User: The target is the Rieske 2Fe-2S domain-containing protein from Thiospirillum jenense.

Target sequence: MVAVAWVNELAEGQFKQVEVNGQAFIIAEAHGLIYALADQCGHEDYPLSYGCIHGDTIKCSLHGSRFDLLTGFPLDEPAELPVPVYRVVVGFDRVWIDPREPVDPEEYYHEVKGY

Starting nanobody: QVQLVESGGGSVQAGGSLRLSCAASGNIDSDYVIGWFRQAPGKEREGVAALLLKDDTTYYADSVKGRFTVSLDNAKNTVYLQMNSLKPEDTALYYCAAARRRRPQIYLPEENYDYWGQGTQVTVSA

The predicted pose of the binder on its target:
């Protein structure tokens, strides 16, 4: 697990880009929760961090496709592939991720819903 | 119901070591997080370290990283805090605490913990 942000540096609807070992990630806050996604917009390898947060989604400025912050699933065409998402741990005033272990989107969705 | 009992506190000179124990009993399973907290005189209680029972993943506050190690003995249901290279500023009342993992994200701050031990005193003299 790697510390990638301070808890207090994010506010509702904000995100930041971070790098870990040359890989770029987005750390975002929406509706009181913190999310971590790979900083890429699907098939073009375009930085998702150039986009914006809208509700529980992040919109890619290149294609206009929206991705669900929780699962990384595309909600709009032309995007067809999910963005990798990472489990978030909050503690010791930090936000932590394991950059080597993206979640399985379907498994993570069920974990979050408490099934 | 989860019960936690700390032990192993005491007095030590700076640079020394101590190992604290947190014996857990009751209705505890792998979906729990065990946290270590400390409160120095005149200060707010702060998180020190945490361990997820599911996979033994560990987390440390910056002030103790590299000096403290948390570990689990599954056979005894006991979590240890090994404290090395102790400094006078480590002097505090140390608590272990337990919480079920929060979703969608794991949340380690003290308000998440439902079960607390009584505390064990650690005093580090110059």
């Amino acid at each position: 697990m790697v510390a990638v942000a301070w808890v207090n540096e994010l506010a509702e609807g904000q995100f930041k880009q971070v790098e870990v070992n040359g890989q770029a990630f987005i750390i975002a806050e929406a509706h009181g929760l913190i999310y971590a996604l790979a900083d890429q917009c699907g098939h073009e390898d375009y930085p998702l961090s150039y986009g914006c947060i809208h509700g529980d989604t992040i919109k890619c400025s290149l294609h206009g496709s929206r991705f669900d912050l929780l699962t990384g699933f595309p909600l709009d065409e032309p995007a067809e592939l999910p963005v990798p998402v990472y489990r978030v741990v909050v503690g010791f005033d930090r936000v932590w991720i394991d950059p080597r272990e993206p979640v399985d989107p379907e498994e993570y969705y069920h974990e979050v819903k408490g099934y | 119901q989860v019960q936690l009992v700390e032990s192993g506190g005491g007095s030590v000179q700076a640079g020394g070591s101590l190992r604290l124990s947190c014996a857990a009993s009751g209705n505890i399973d792998s979906d729990y997080v065990i946290g270590w907290f400390r409160q120095a005189p005149g200060k707010e209680r702060e998180g020190v370290a945490a361990l997820l029972l599911k996979d033994d993943t560990t987390y440390y506050a910056d002030s103790v990283k590299g000096r403290f190690t948390v570990s689990l003995d599954n056979a005894k249901n006991t979590v240890y805090l090994q404290m090395n290279s102790l400094k006078p500023e480590d002097t505090a009342l140390y608590y272990c605490a337990a919480a079920r993992r929060r979703r969608p994200q794991i949340y380690l701050p003290e308000e998440n913990y439902d079960y607390w031990g009584q505390g064990t005193q650690v005093t580090v003299s110059a």

Reply: Every structure and effect on binding here is a computed prediction, not a measurement.

User: Numbering each chain sequentially, round one is T57S+P109G. Binder T57 in CDR2 grazes target M1, and binder P109 in CDR3 grazes target V90 and G91. Is this a downgrade?

Reply: Yes, a predicted downgrade, so the starting design remains the reference. The variant has no reliable pose. Such faint contacts explain little, and neither substitution can be blamed alone.

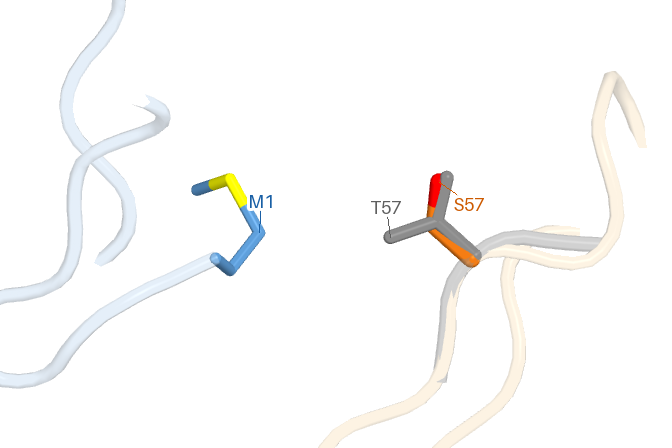
T57S overlaid on the earlier pose near target M1, with the old side chain gray, the new one orange and the target blue. The close-ups each come from a single predicted structure, whose polar contacts are dashed; the text counts only contacts that most of the models share.

User: In CDR3, Y107 rests on target V90, while binder L108 packs against target V89 through F92 and shares a backbone hydrogen bond with V90. Tell me plainly whether Y107I+L108N helps or harms.

Reply: It harms predicted binding, and the binder's placement becomes uncertain. Polar asparagine may suit this hydrophobic strand poorly, though either substitution could be responsible.

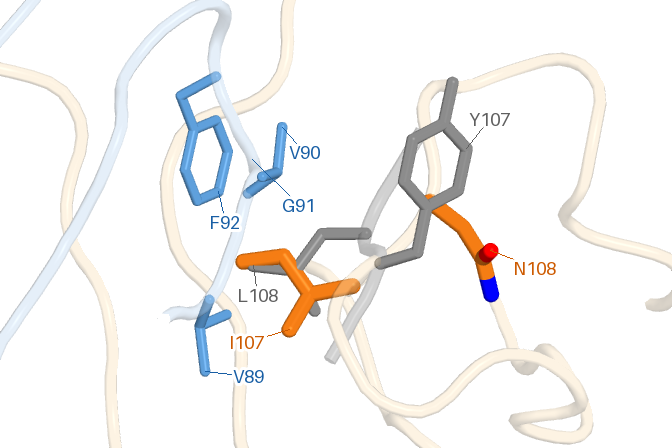
Y107I+L108N beside target V89, V90, G91 and F92.

User: P104 in CDR3 touches target L33 and V112, and its backbone hydrogen-bonds to target Y108. Would P104Y hurt binding?

Reply: Yes, it's predicted to hurt. No dependable pose emerges. Proline restricts the backbone, so replacing it may loosen a useful loop shape.

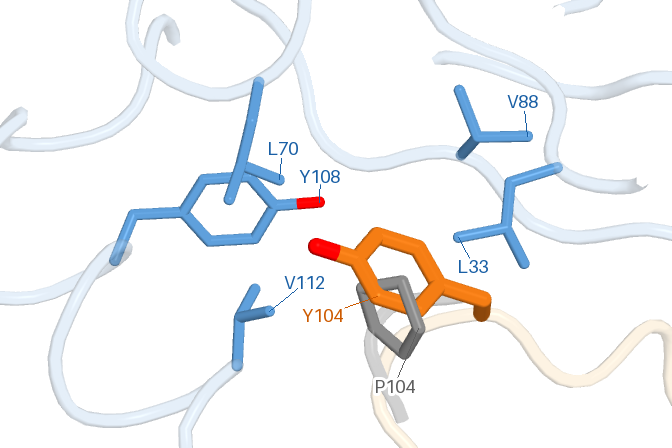
P104Y overlaid on the earlier pose, near target L33, Y108 and V112.

User: A50 in CDR2 contacts target F92. Does A50M reduce binding?

Reply: Yes, it reduces predicted binding. Without a trustworthy pose the cause is unclear, but flexible methionine may settle poorly against the flat ring.

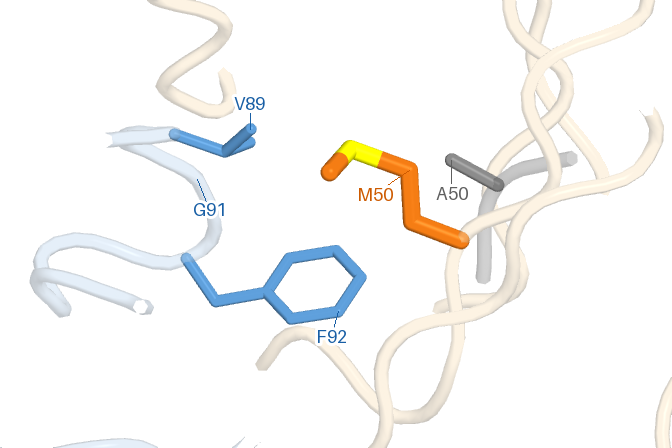
A50M with target V89, G91 and F92.

User: Y59 in CDR2 lies against target M1, V89 and F92. Should Y59E be considered a downgrade?

Reply: Yes, a large predicted downgrade, with no convincing pose. Trading an aromatic ring for a carboxylate probably sacrifices packing and puts charge against a nonpolar patch.

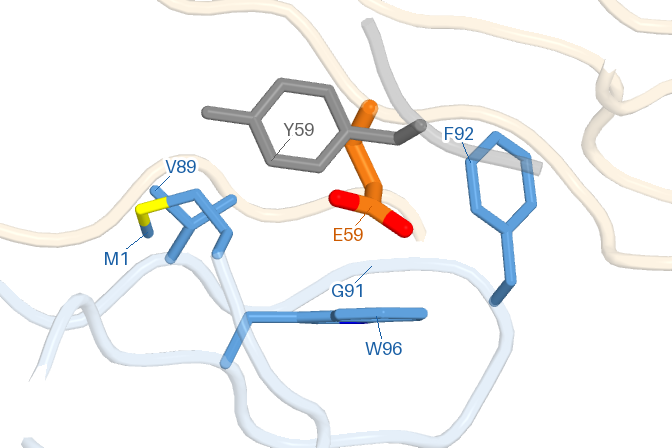
Y59E among target M1, V89, F92 and W96.

User: Back at binder P104, which meets target L33, Y108 and V112, does P104R help or harm?

Reply: It harms, in the prediction, and leaves the pose unresolved. Arginine offers length and charge, but like tyrosine it lacks the backbone constraint that may matter here.

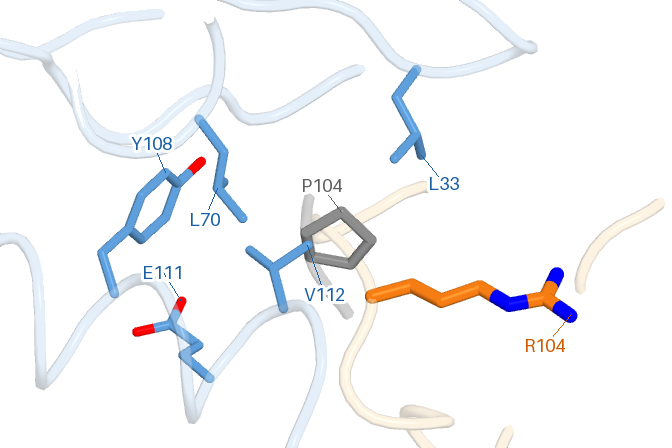
P104R near target L33, Y108, E111 and V112.

User: Would a small replacement, P104A, hurt at that same spot against target L33 and V112?

Reply: Yes, it's expected to hurt, again without a reliable pose. Excess bulk cannot explain alanine's result, which strengthens the inference that proline's ring itself matters.

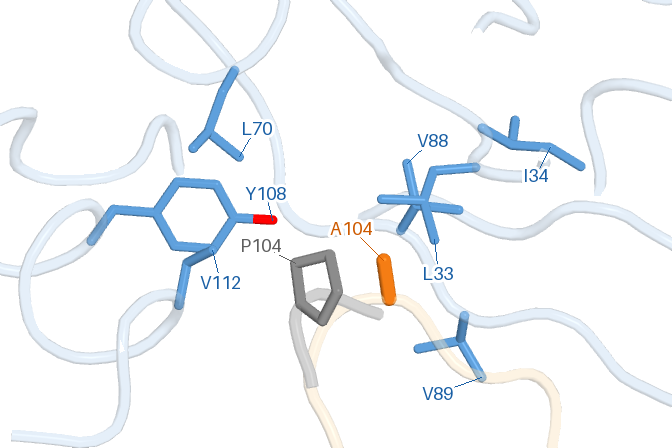
P104A overlaid on the earlier pose, with target L33, V88, Y108 and V112.

User: That proline's neighbor, binder Q105, touches target L33 and V88 and hydrogen-bonds to the target's I34 backbone. Does P104Y+Q105Y reduce binding?

Reply: Yes, predicted binding falls sharply, and no clear pose remains. The loss exceeds that of P104Y alone, suggesting that glutamine contributes something too, perhaps its hydrogen bond.

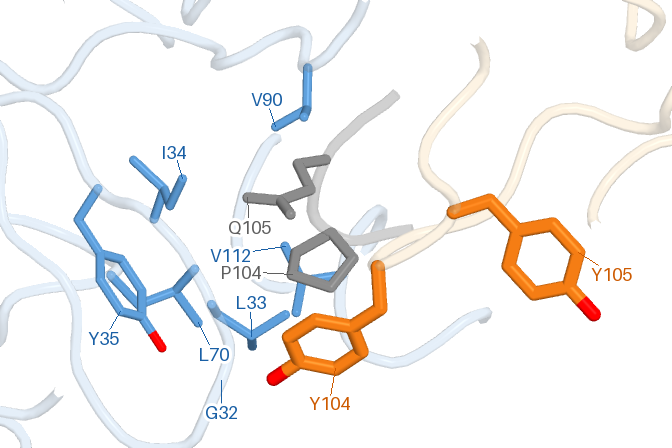
P104Y+Q105Y overlaid on the earlier pose, near target L33, I34, Y35 and V112.

User: R101 in CDR3 forms a salt bridge with target E111 but also sits near target R87. Is R101I a downgrade from the reference?

Reply: No, a predicted upgrade, and R101I becomes the reference. The isoleucine makes no lasting target contact. Relieving the repulsion between two arginines plausibly outweighs losing the salt bridge.

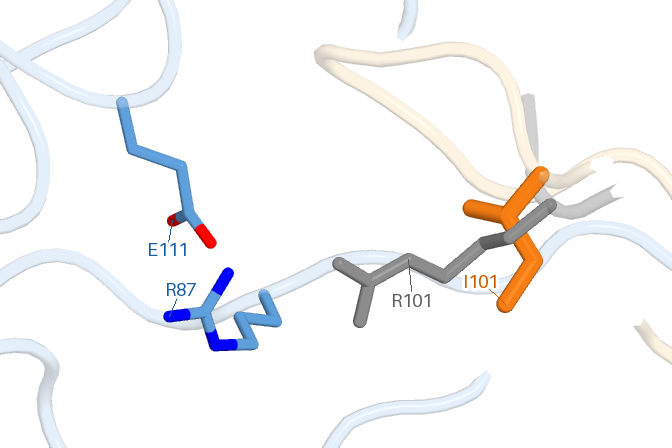
R101I with target R87 and E111.

User: Next door, binder R102 has no consistent target contact. Tell me whether R102F helps or harms.

Reply: It harms predicted binding greatly. Phenylalanine finds no consistent partner either, so the contacts don't explain this. Arginine's charge or its influence on the loop might matter.

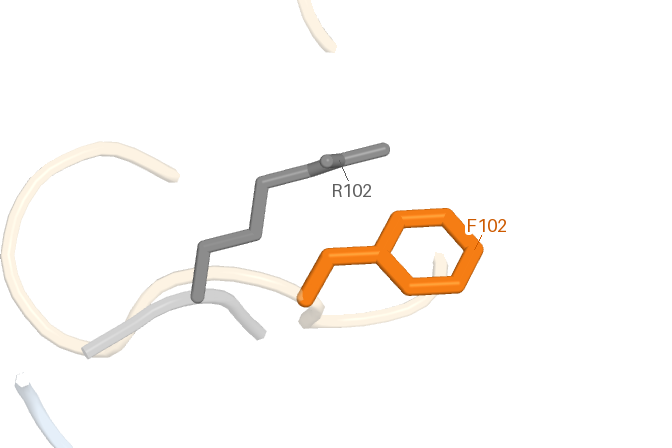
R102F, with no target residue close enough to draw.

User: Binder L108 covers target V89 through F92 and pairs with the V90 backbone. Would L108V hurt?

Reply: Yes, it's predicted to hurt badly. Valine keeps the backbone bond and touches target G91 and F92, but stops packing against V89 and V90. Binder Y59 loses target M1 and F92, and binder D62 nears the like-charged target D93, although binder P109 gains packing on target V90. Valine is probably too short to fill this site.

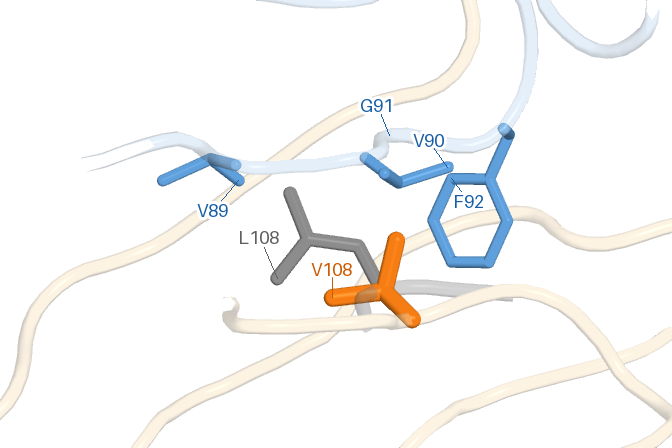
L108V against target V89, V90, G91 and F92.

User: Binder Q105 contacts target L33 and V88 and bonds to the I34 backbone. Does Q105L reduce binding?

Reply: Yes, computed binding drops steeply. Leucine keeps both packing contacts but cannot make the hydrogen bond, while binder P104 trades packing on target L33 for target Y108. The missing bond is the likely cause, since covering a polar backbone group without partnering it is costly.

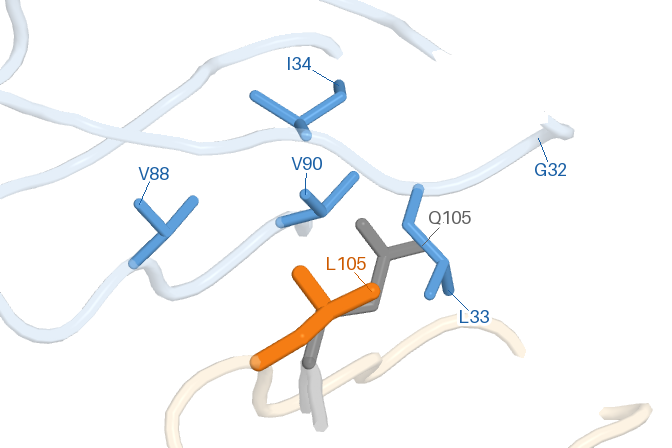
Q105L beside target L33, I34 and V88.

User: Binder A50 offers target F92 only a methyl group. Should A50F count as a downgrade?

Reply: No, it's a predicted upgrade, making A50F+R101I the reference. Phenylalanine also packs against target F92, and its rigid ring may match that surface better than alanine or methionine does.

Elsewhere, binder P104 gains contact with target Y35 and a backbone bond to target V88, losing its bond to target Y108. Binder I106 reaches target R87, while binder Y59 leaves target M1 and W96. Some of the benefit may come from this resettling.

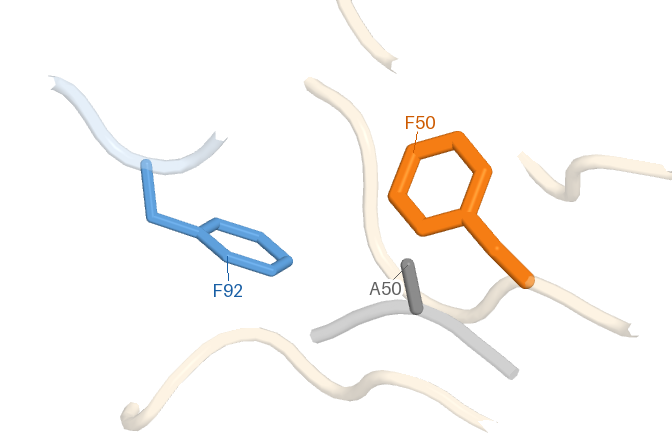
A50F next to target F92.

User: Neither D29 in CDR1 nor A99 in CDR3 keeps contact with the target. Does D29N+A99L help or harm?

Reply: It helps predicted binding, and both substitutions join the reference. Neither new residue steadily touches the target. Binder Y59 regains target M1 and W96, and binder D55 approaches the like-charged target D98. Binder P104 and Q105 lose target L33, with P104 also leaving target Y35. The effect may be indirect, through loop shape, and neither substitution can take sole credit.

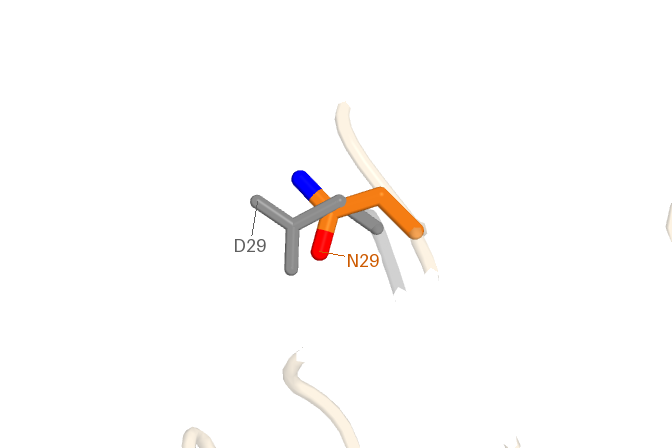
D29N with the old binder overlaid on the new pose, and no target residue close enough to draw.

User: Binder Q105 now touches target Y35 and bonds to the I34 backbone. Binder L108 touches target V89 and G91 and pairs with the V90 backbone. Would Q105P+L108A hurt?

Reply: Yes, it's predicted to hurt severely. Proline only brushes target L33 and V88, and alanine retains just the backbone bond. The pose shifts: binder F50 gains target V89 and G91, and binder D62 forms a salt bridge with target R94. Binder K54 and D55 lose their bridges to target E107 and R87, though D55 also escapes target D98. Lost hydrogen bonding and lost packing could both contribute.

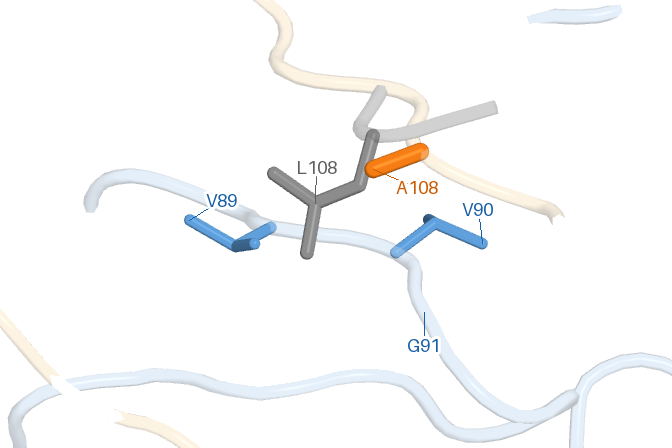
L108A with target V89, V90 and G91.

User: Does L108P reduce binding, at that same leucine lying along target V89, V90 and G91?

Reply: Yes, it greatly reduces modelled binding, leaving no credible pose. Proline has no backbone NH to donate and fits strands poorly, so it probably disrupts the pairing with target V90.

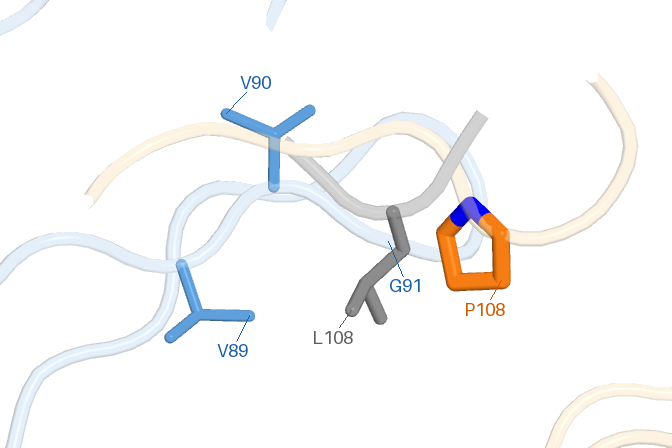
L108P beside target V89, V90 and G91.

User: Q105N shortens the binder side chain that meets target Y35 and the I34 backbone. Is it a downgrade?

Reply: No, essentially a lateral move in the prediction, and the reference keeps glutamine. Asparagine preserves both interactions. Binder P104 gains target V85, while binder K54 loses target E107 and binder R103 loses target L33. Set beside Q105L, this suggests the amide matters more than its exact reach.

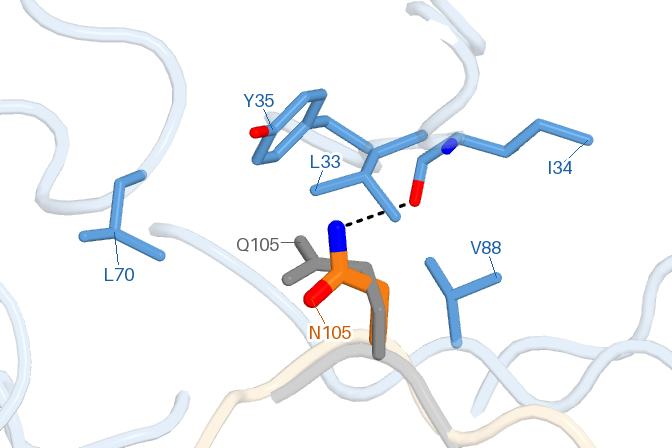
Q105N near target L33, I34 and Y35.

User: Binder L108 still packs against target V89 and G91 and bonds to V90. Tell me plainly whether L108I helps or harms.

Reply: Neither, really: predicted binding holds, and the reference keeps leucine. Isoleucine retains those contacts and adds target F92, while binder D55 loses its salt bridge to target R87. Isoleucine branches like valine but is as large as leucine, so hydrophobic volume seems to be what counts.

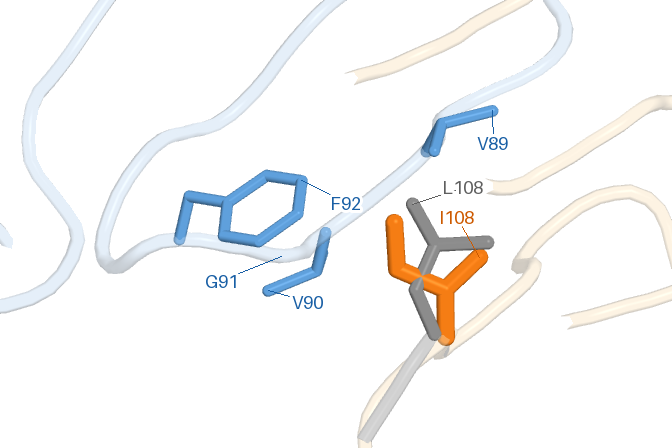
L108I against target V89, V90, G91 and F92.

User: Which design comes out best overall?

Reply: D29N+A50F+A99L+R101I, which is predicted to bind far better than the start and has a confidently modelled interface.

Final sequence: QVQLVESGGGSVQAGGSLRLSCAASGNINSDYVIGWFRQAPGKEREGVAFLLLKDDTTYYADSVKGRFTVSLDNAKNTVYLQMNSLKPEDTALYYCAALRIRRPQIYLPEENYDYWGQGTQVTVSA

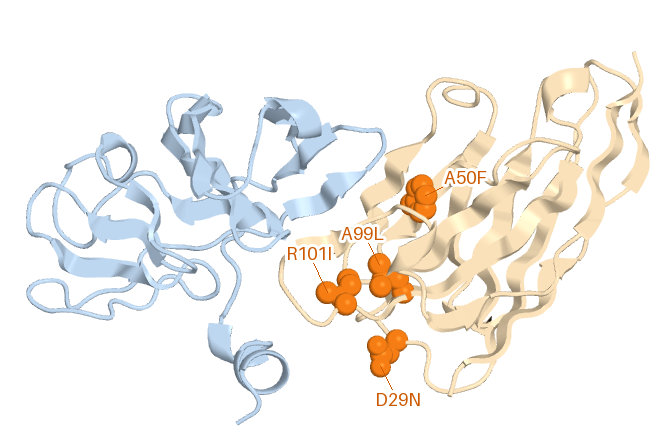
The final complex, with the target pale blue, the binder pale orange and the side chains that differ from the start as orange spheres.

User: What does this target want from a binder?

Reply: The predictions favor a CDR3 that runs along the target's hydrophobic strand, with binder P104, I106 and L108 making backbone hydrogen bonds to target V88 and V90. On the binder, they favor proline at 104, an amide at 105 to bond with the target's I34 backbone, and leucine or isoleucine at 108.

In CDR2 they favor aromatic rings: F50 against target F92, and binder Y59 against target M1, V89 and W96. Charge appears to depend on placement. Isoleucine does better than arginine at binder 101, where arginine sits near target R87, yet binder R102 is worth keeping. In the final model it joins binder R100 in salt bridges to target E111, while binder K54 and D55 pair with target E107 and R87. D29N+A99L is supported only as a pair.

On the binder, the predictions argue against replacing P104, removing the amide at 105, putting valine or proline at 108, and using methionine at 50, glutamate at 59 or phenylalanine at 102.